Researcher: The target is leucine-rich repeat-containing protein 45-like isoform X1: MEDFRRTYLRLCKESGVEPQESMVARLQGGGAQGSSLDLSGQSLSAETCSVLARAFQRDTVFTEVLLSDCMLSEEGAKVLLSGLSGNTTVKVLDLKGNNLRSTGAEVLGKLLALNKTLRR

The starting nanobody is: EVQLVESGGGQVETGGSLRLSCQASGSLDSFNLMAWFRQRPGKEREFVATIWMLLDVATYGSSVKGRFTISRDNAKSTVYLQMNSLKPEDTAVYYCYAKKRNRESWGQGTQVTVSS

Modeller: All structures and outcomes here are computed predictions, untested by experiment.

Researcher: Numbering sequentially along each chain, would changing binder valine 57 to tyrosine make a preferable design?

Modeller: No, the starting design is predicted to bind far better. Val57, in CDR2, rests against target Val79, and with tyrosine no reliable binding arrangement emerges. The ring may be too bulky there.

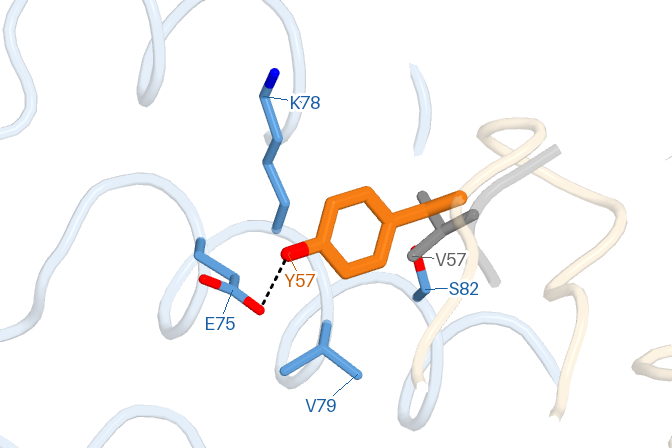
Valine 57 to tyrosine near target Lys78 and Val79, with the old side chain gray, the new orange and target residues blue. Dashes in these pictures mark polar contacts in a single prediction; the text counts only contacts that most of the models share.

Researcher: Are asparagine 32 to glycine, leucine 54 to phenylalanine, threonine 59 to leucine and lysine 99 to leucine together a gain or a loss?

Modeller: A large predicted loss, with no dependable placement. Originally, Asn32 and Leu54 only graze the target, Thr59 lies against its Ser50 and Val79, and Lys99 hydrogen-bonds to its Gln57 backbone. Leucine's side chain cannot make that bond, but no change is isolated.

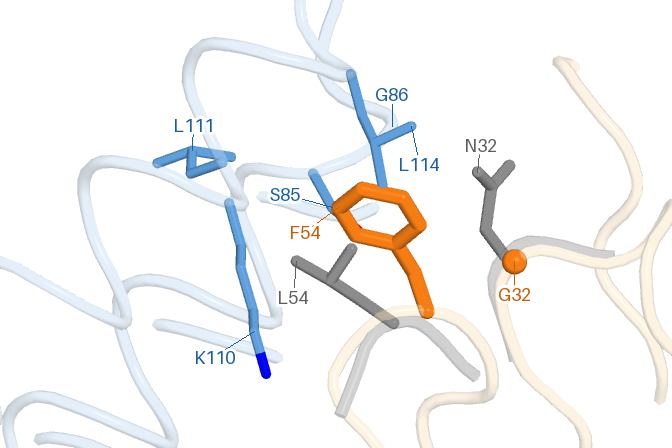
Leucine 54 to phenylalanine and asparagine 32 to glycine, overlaid on the earlier pose near target Ser85, Gly86 and Leu114.

Researcher: Tighter, looser or the same for phenylalanine 31 to isoleucine, leucine 54 to isoleucine, leucine 55 to phenylalanine and asparagine 102 to glutamine?

Modeller: Tighter, as modelled, so this becomes the incumbent. In CDR2, Ile54 settles against target Ser82, Ser85, Leu111 and Leu114. Phe55 keeps leucine's contacts with target Val107 and Lys110, adding Lys78, Leu81 and Ser82. In CDR3, position 102 trades a faint contact with target Asp59 for a hydrogen bond to the Gly86 backbone. Position 31 makes no lasting contact either way. Fuller hydrophobic packing and glutamine's reach may both help.

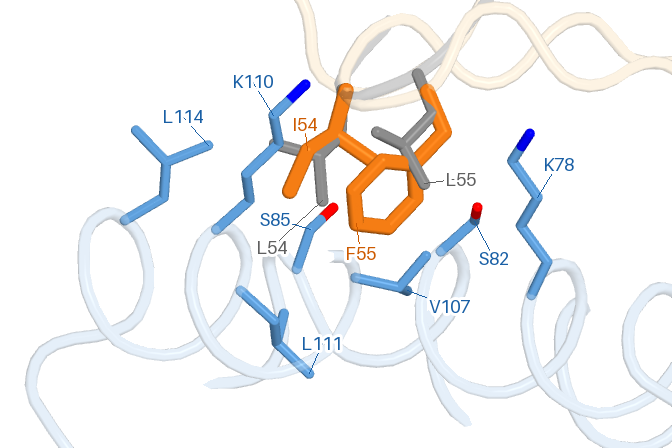
Leucine 54 to isoleucine and leucine 55 to phenylalanine near target Ser82, Val107 and Leu114.

Researcher: Characterise the combined effect of leucine 33 to phenylalanine, phenylalanine 55 to tyrosine, lysine 99 to valine and glutamate 104 to serine.

Modeller: Strongly unfavourable in prediction, leaving no credible complex. The changes remove Lys99's hydrogen bonds to target Gln57 and Glu104's salt bridge to target Arg58, while enlarging two packing residues. Any of these could contribute.

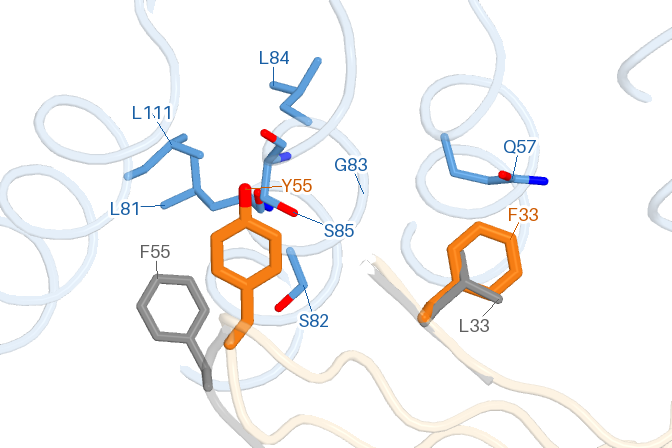
Phenylalanine 55 to tyrosine and leucine 33 to phenylalanine, overlaid on the earlier pose near target Gln57, Leu81 and Ser82.

Researcher: Would lysine 99 to phenylalanine alone be preferred over the incumbent?

Modeller: No, the incumbent is predicted to bind far better. This CDR3 lysine hydrogen-bonds to both backbone and side chain of target Gln57. Phenylalanine's ring has no donor, which may explain why the design cannot be placed reliably.

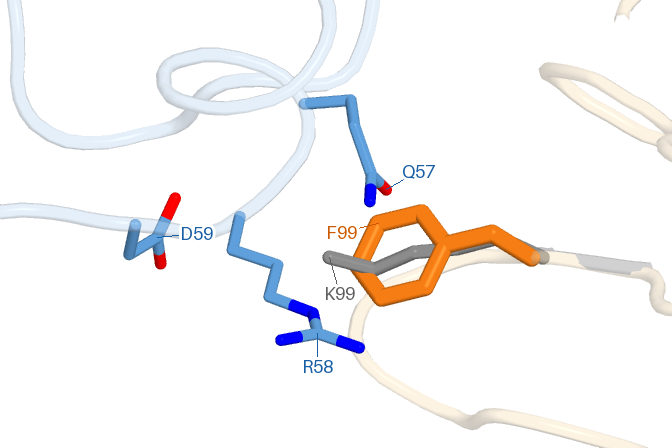
Lysine 99 to phenylalanine, overlaid on the earlier pose near target Gln57, Arg58 and Asp59.

Researcher: Is glutamine 102 to isoleucine a gain or a loss?

Modeller: Seemingly a loss in computed binding. The hydrogen bond to the backbone of target Gly86 disappears and isoleucine finds no lasting contact, suggesting that this loop needs a polar partner.

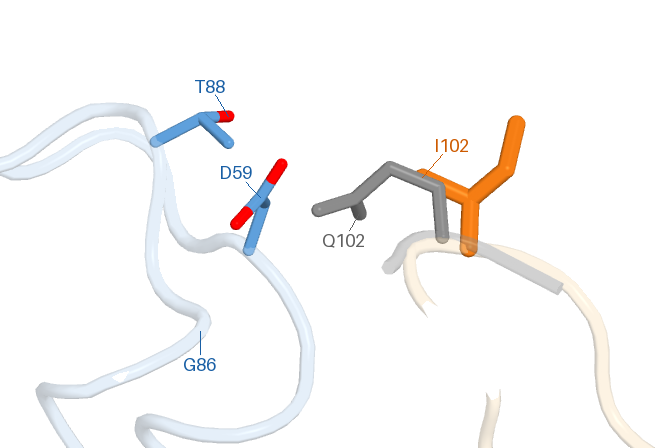
Glutamine 102 to isoleucine near target Asp59, Gly86 and Thr88.

Researcher: Your verdict on leucine 33 to valine?

Modeller: About the same predicted binding, so the incumbent stays. Leu33, in CDR1, leans on target Gln57, which the shorter valine only brushes. That glutamine gains a hydrogen bond from binder Tyr97 and loses one from binder Lys99, perhaps an even trade.

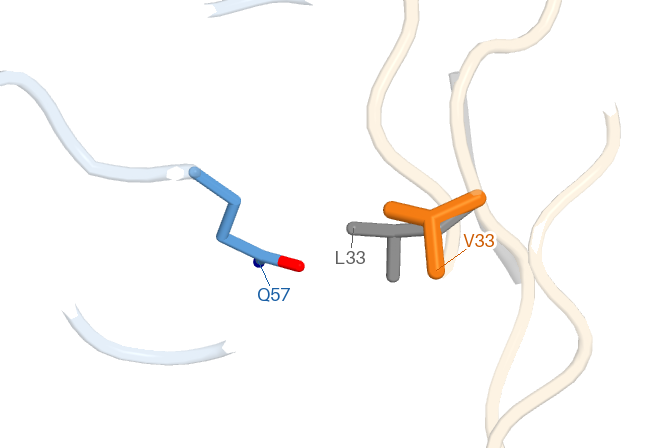
Leucine 33 to valine beside target Gln57.

Researcher: What is the effect of tryptophan 52 to phenylalanine, isoleucine 54 to proline and tyrosine 97 to asparagine?

Modeller: Modelled binding suffers greatly. Phe52 retains target Ala53, Ser82 and Gly83 but loses Arg54 and Gln57. Pro54 merely skims the surface isoleucine covered, and position 97 loses its light contacts. A new salt bridge from binder Lys65 to target Glu75 apparently cannot offset the thinner packing.

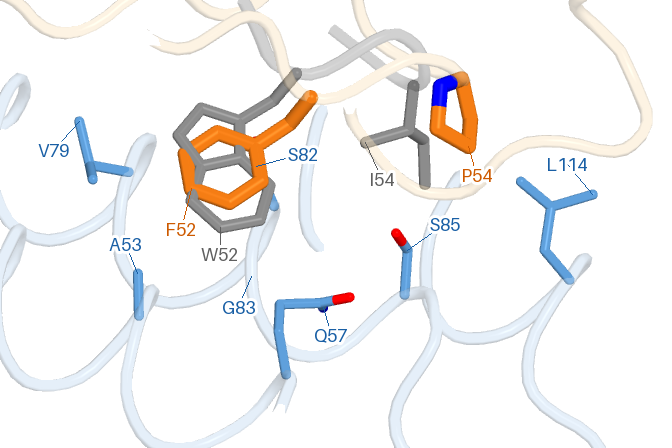
Tryptophan 52 to phenylalanine and isoleucine 54 to proline near target Ala53, Gln57, Ser82 and Leu114.

Researcher: Would phenylalanine 55 to asparagine engage the target better?

Modeller: No, it is expected to bind far worse. The ring spans two target helices, around Leu81 and Val107. A small amide probably cannot replace that packing, and no trustworthy arrangement results.

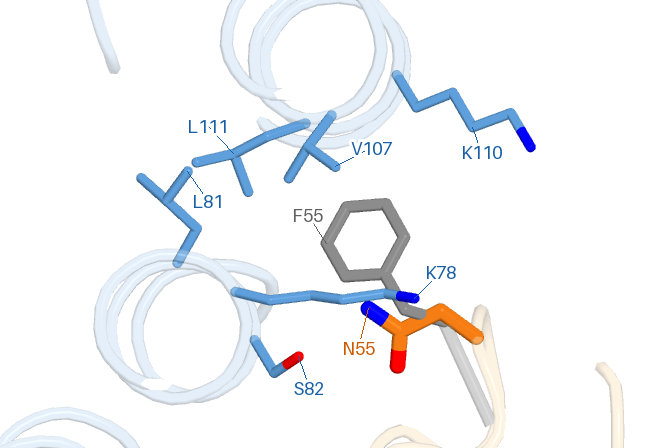
Phenylalanine 55 to asparagine, overlaid on the earlier pose near target Leu81, Val107 and Lys110.

Researcher: Gain or loss for leucine 33 to asparagine?

Modeller: A large predicted gain, and the new incumbent. Asn33 hydrogen-bonds to target Gln57 where leucine only rested, while binder Lys99 gives up its bond to that side chain and keeps the backbone one. Elsewhere, binder Ile54 gains packing and a backbone hydrogen bond with target Lys110, and binder Thr59 bonds to target Ser50. An amide seems to suit the glutamine better than leucine or valine does.

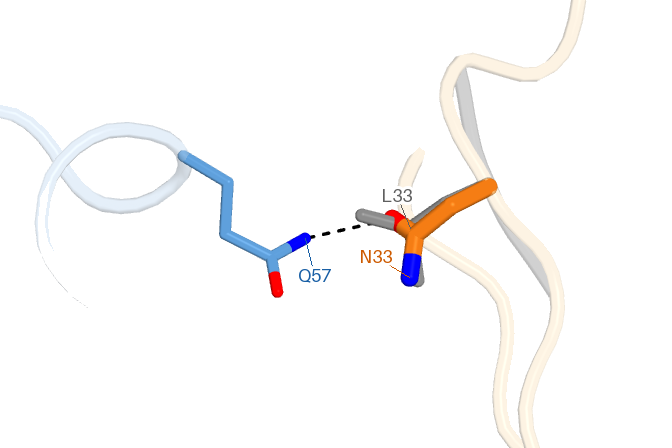
Leucine 33 to asparagine beside target Gln57.

Researcher: Tighter, looser or the same with aspartate 29 to serine, isoleucine 54 to tryptophan and arginine 101 to glycine?

Modeller: Tighter in prediction, and all three carry forward. Trp54 adds target Leu81 and Leu84 while giving up Leu111. Its neighbour Phe55 leaves target Leu81 and Ser82 and picks up Glu106, and binder Asn32 now hydrogen-bonds to target Ser85. Position 29 still has no steady contact, and Gly101 just reaches target Gly86. The broad indole plausibly helps, though its share is not isolated.

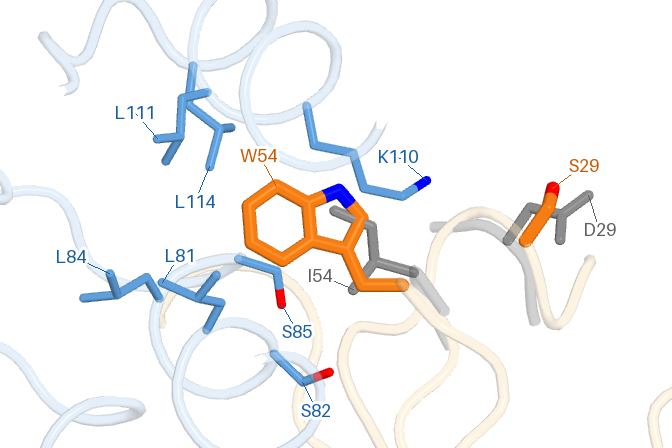
Isoleucine 54 to tryptophan and aspartate 29 to serine, with target Leu81, Leu84, Ser85 and Lys110.

Researcher: Characterise phenylalanine 55 to asparagine on this incumbent.

Modeller: Unfavourable: computed binding suffers. A hydrogen bond to target Ser82 replaces packing against Lys78, Glu106, Val107 and Lys110, and binder Asn32 loses its bonds to target Ser85. Binder Trp54 gains contacts, which may be why the penalty is milder than before.

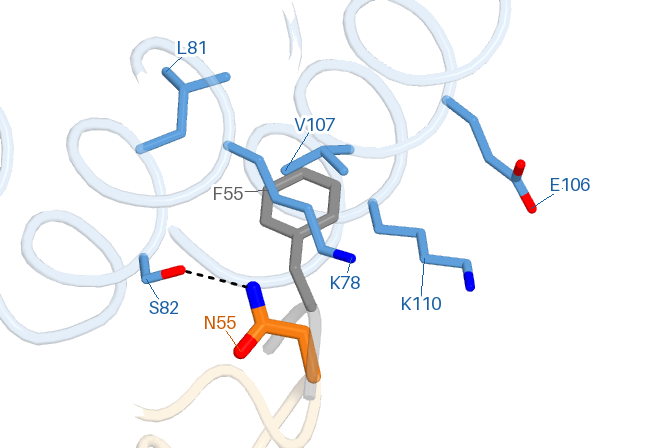
Phenylalanine 55 to asparagine near target Ser82, Glu106 and Val107.

Researcher: Would tryptophan 54 to glutamate, phenylalanine 55 to glutamate, lysine 99 to leucine and glutamate 104 to tyrosine be preferred?

Modeller: No, the incumbent is predicted to bind far better, and this design has no convincing placement. Although target Lys78 and Lys110 are nearby, carboxylates probably suit the leucine- and valine-lined surface poorly. The side chains bonding to target Gln57's backbone and Arg58 are also gone.

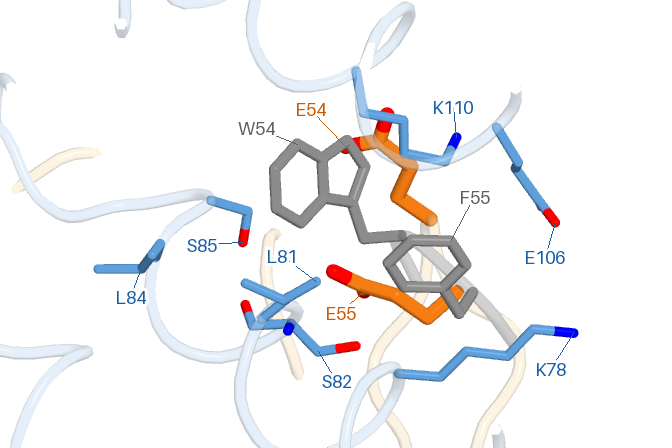
Tryptophan 54 and phenylalanine 55 to glutamate, overlaid on the earlier pose near target Lys78, Leu81 and Lys110.

Researcher: Are threonine 59 to methionine, glycine 101 to leucine and glutamate 104 to alanine a gain or a loss?

Modeller: A large modelled loss, with the binding geometry left uncertain. Methionine lacks the hydroxyl that bonds to target Ser50, alanine cannot pair with target Arg58, and leucine adds bulk near target Gly86. Their effects cannot be separated.

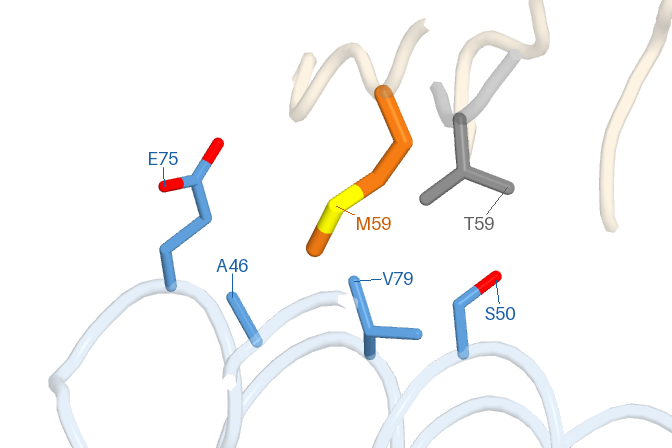
Threonine 59 to methionine near target Ser50 and Val79.

Researcher: Your verdict on asparagine 32 to glutamate, valine 57 to phenylalanine and threonine 59 to asparagine?

Modeller: Much looser, as computed. Glu32 hydrogen-bonds to target Gln57, Ser85 and Gly86, but binder Phe57 loses valine's contact with target Lys78. Binder Asn59 hardly meets target Ser50 and leaves Val79, and binder Trp54 loses its backbone bond to target Lys110. Poorer CDR2 seating may outweigh the new bonds.

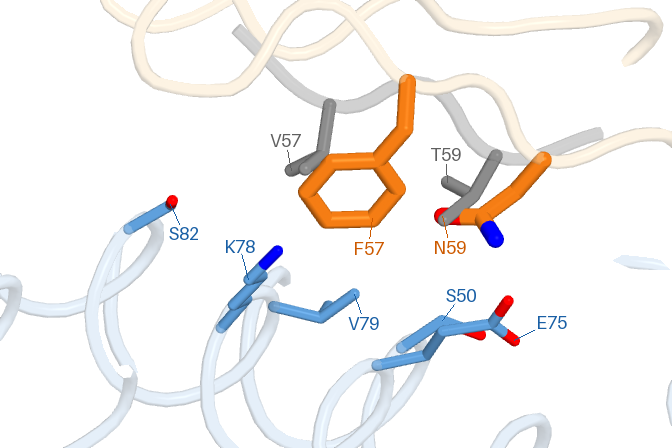
Valine 57 to phenylalanine and threonine 59 to asparagine near target Ser50, Lys78 and Val79.

Researcher: What is the effect of glutamate 104 to tyrosine alone?

Modeller: Strongly unfavourable for predicted binding. This CDR3 residue's salt bridge with target Arg58 becomes a glancing contact, and binder Trp52 and Trp54 each shed some packing. Charge pairing appears important here.

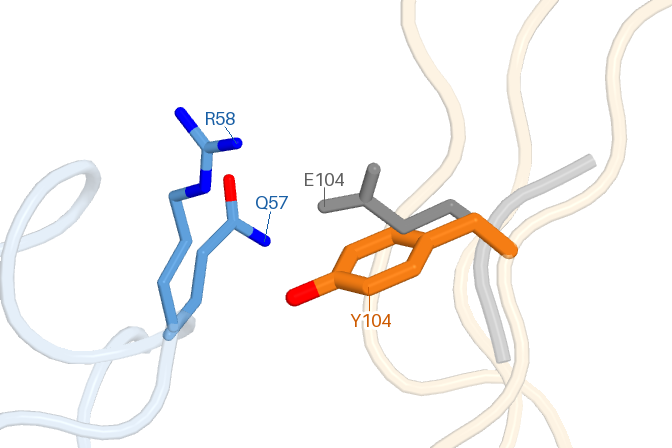
Glutamate 104 to tyrosine near target Gln57 and Arg58.

Researcher: Would tryptophan 52 to valine be preferred over the incumbent?

Modeller: No, expected binding is far worse, with no reliable complex. Trp52 bridges two target helices, touching Ala53, Arg54 and Gln57 on one and Ser82 and Gly83 on the other. Valine is presumably too small to span them.

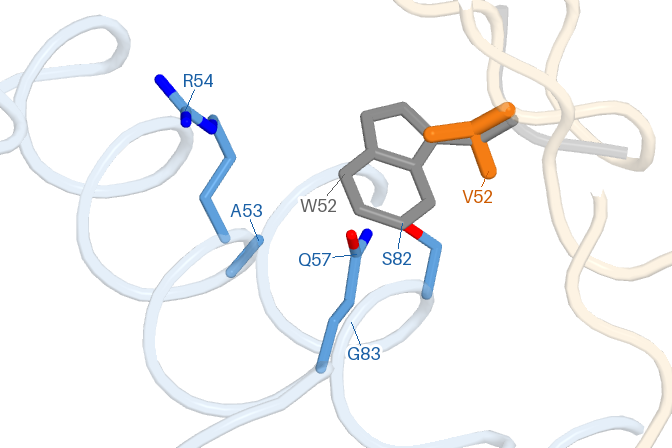
Tryptophan 52 to valine near target Ala53, Arg54, Gln57, Ser82 and Gly83.

Researcher: Which design is best overall?

Modeller: The one carrying Ser29, Ile31, Asn33, Trp54, Phe55, Gly101 and Gln102. Its interface is confidently modelled, and it is predicted to bind far better than the start: EVQLVESGGGQVETGGSLRLSCQASGSLSSINNMAWFRQRPGKEREFVATIWMWFDVATYGSSVKGRFTISRDNAKSTVYLQMNSLKPEDTAVYYCYAKKGQRESWGQGTQVTVSS

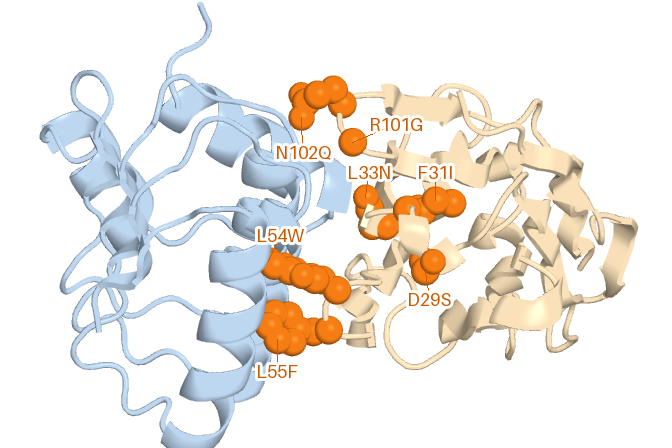
The final complex, with the target pale blue, the binder pale orange and side chains differing from the start as orange spheres.

Researcher: What does this target want from a binder?

Modeller: The predictions favour aromatic packing on its helices, with polar partners alongside. In the binder's CDR2, that means tryptophan at 52, large hydrophobic residues such as Trp54 and Phe55, and compact Val57 and Thr59 beside target Val79.

On the polar side, they favour binder Asn33 and Lys99 at target Gln57, binder Gln102 at the target's Gly86 backbone, and binder Glu104 opposite target Arg58. Binder Asn32 bonds to target Ser85, though it is never changed alone. Framework Phe37, Arg45, Phe47 and Ser62 contact the target's Glu14 to Gly16 stretch, with no alternatives explored.

They disfavour shrinking binder positions 52 or 55 to small side chains, placing an aromatic ring at 57, and replacing the polar partners at 99, 102 or 104 with hydrophobic or aromatic residues.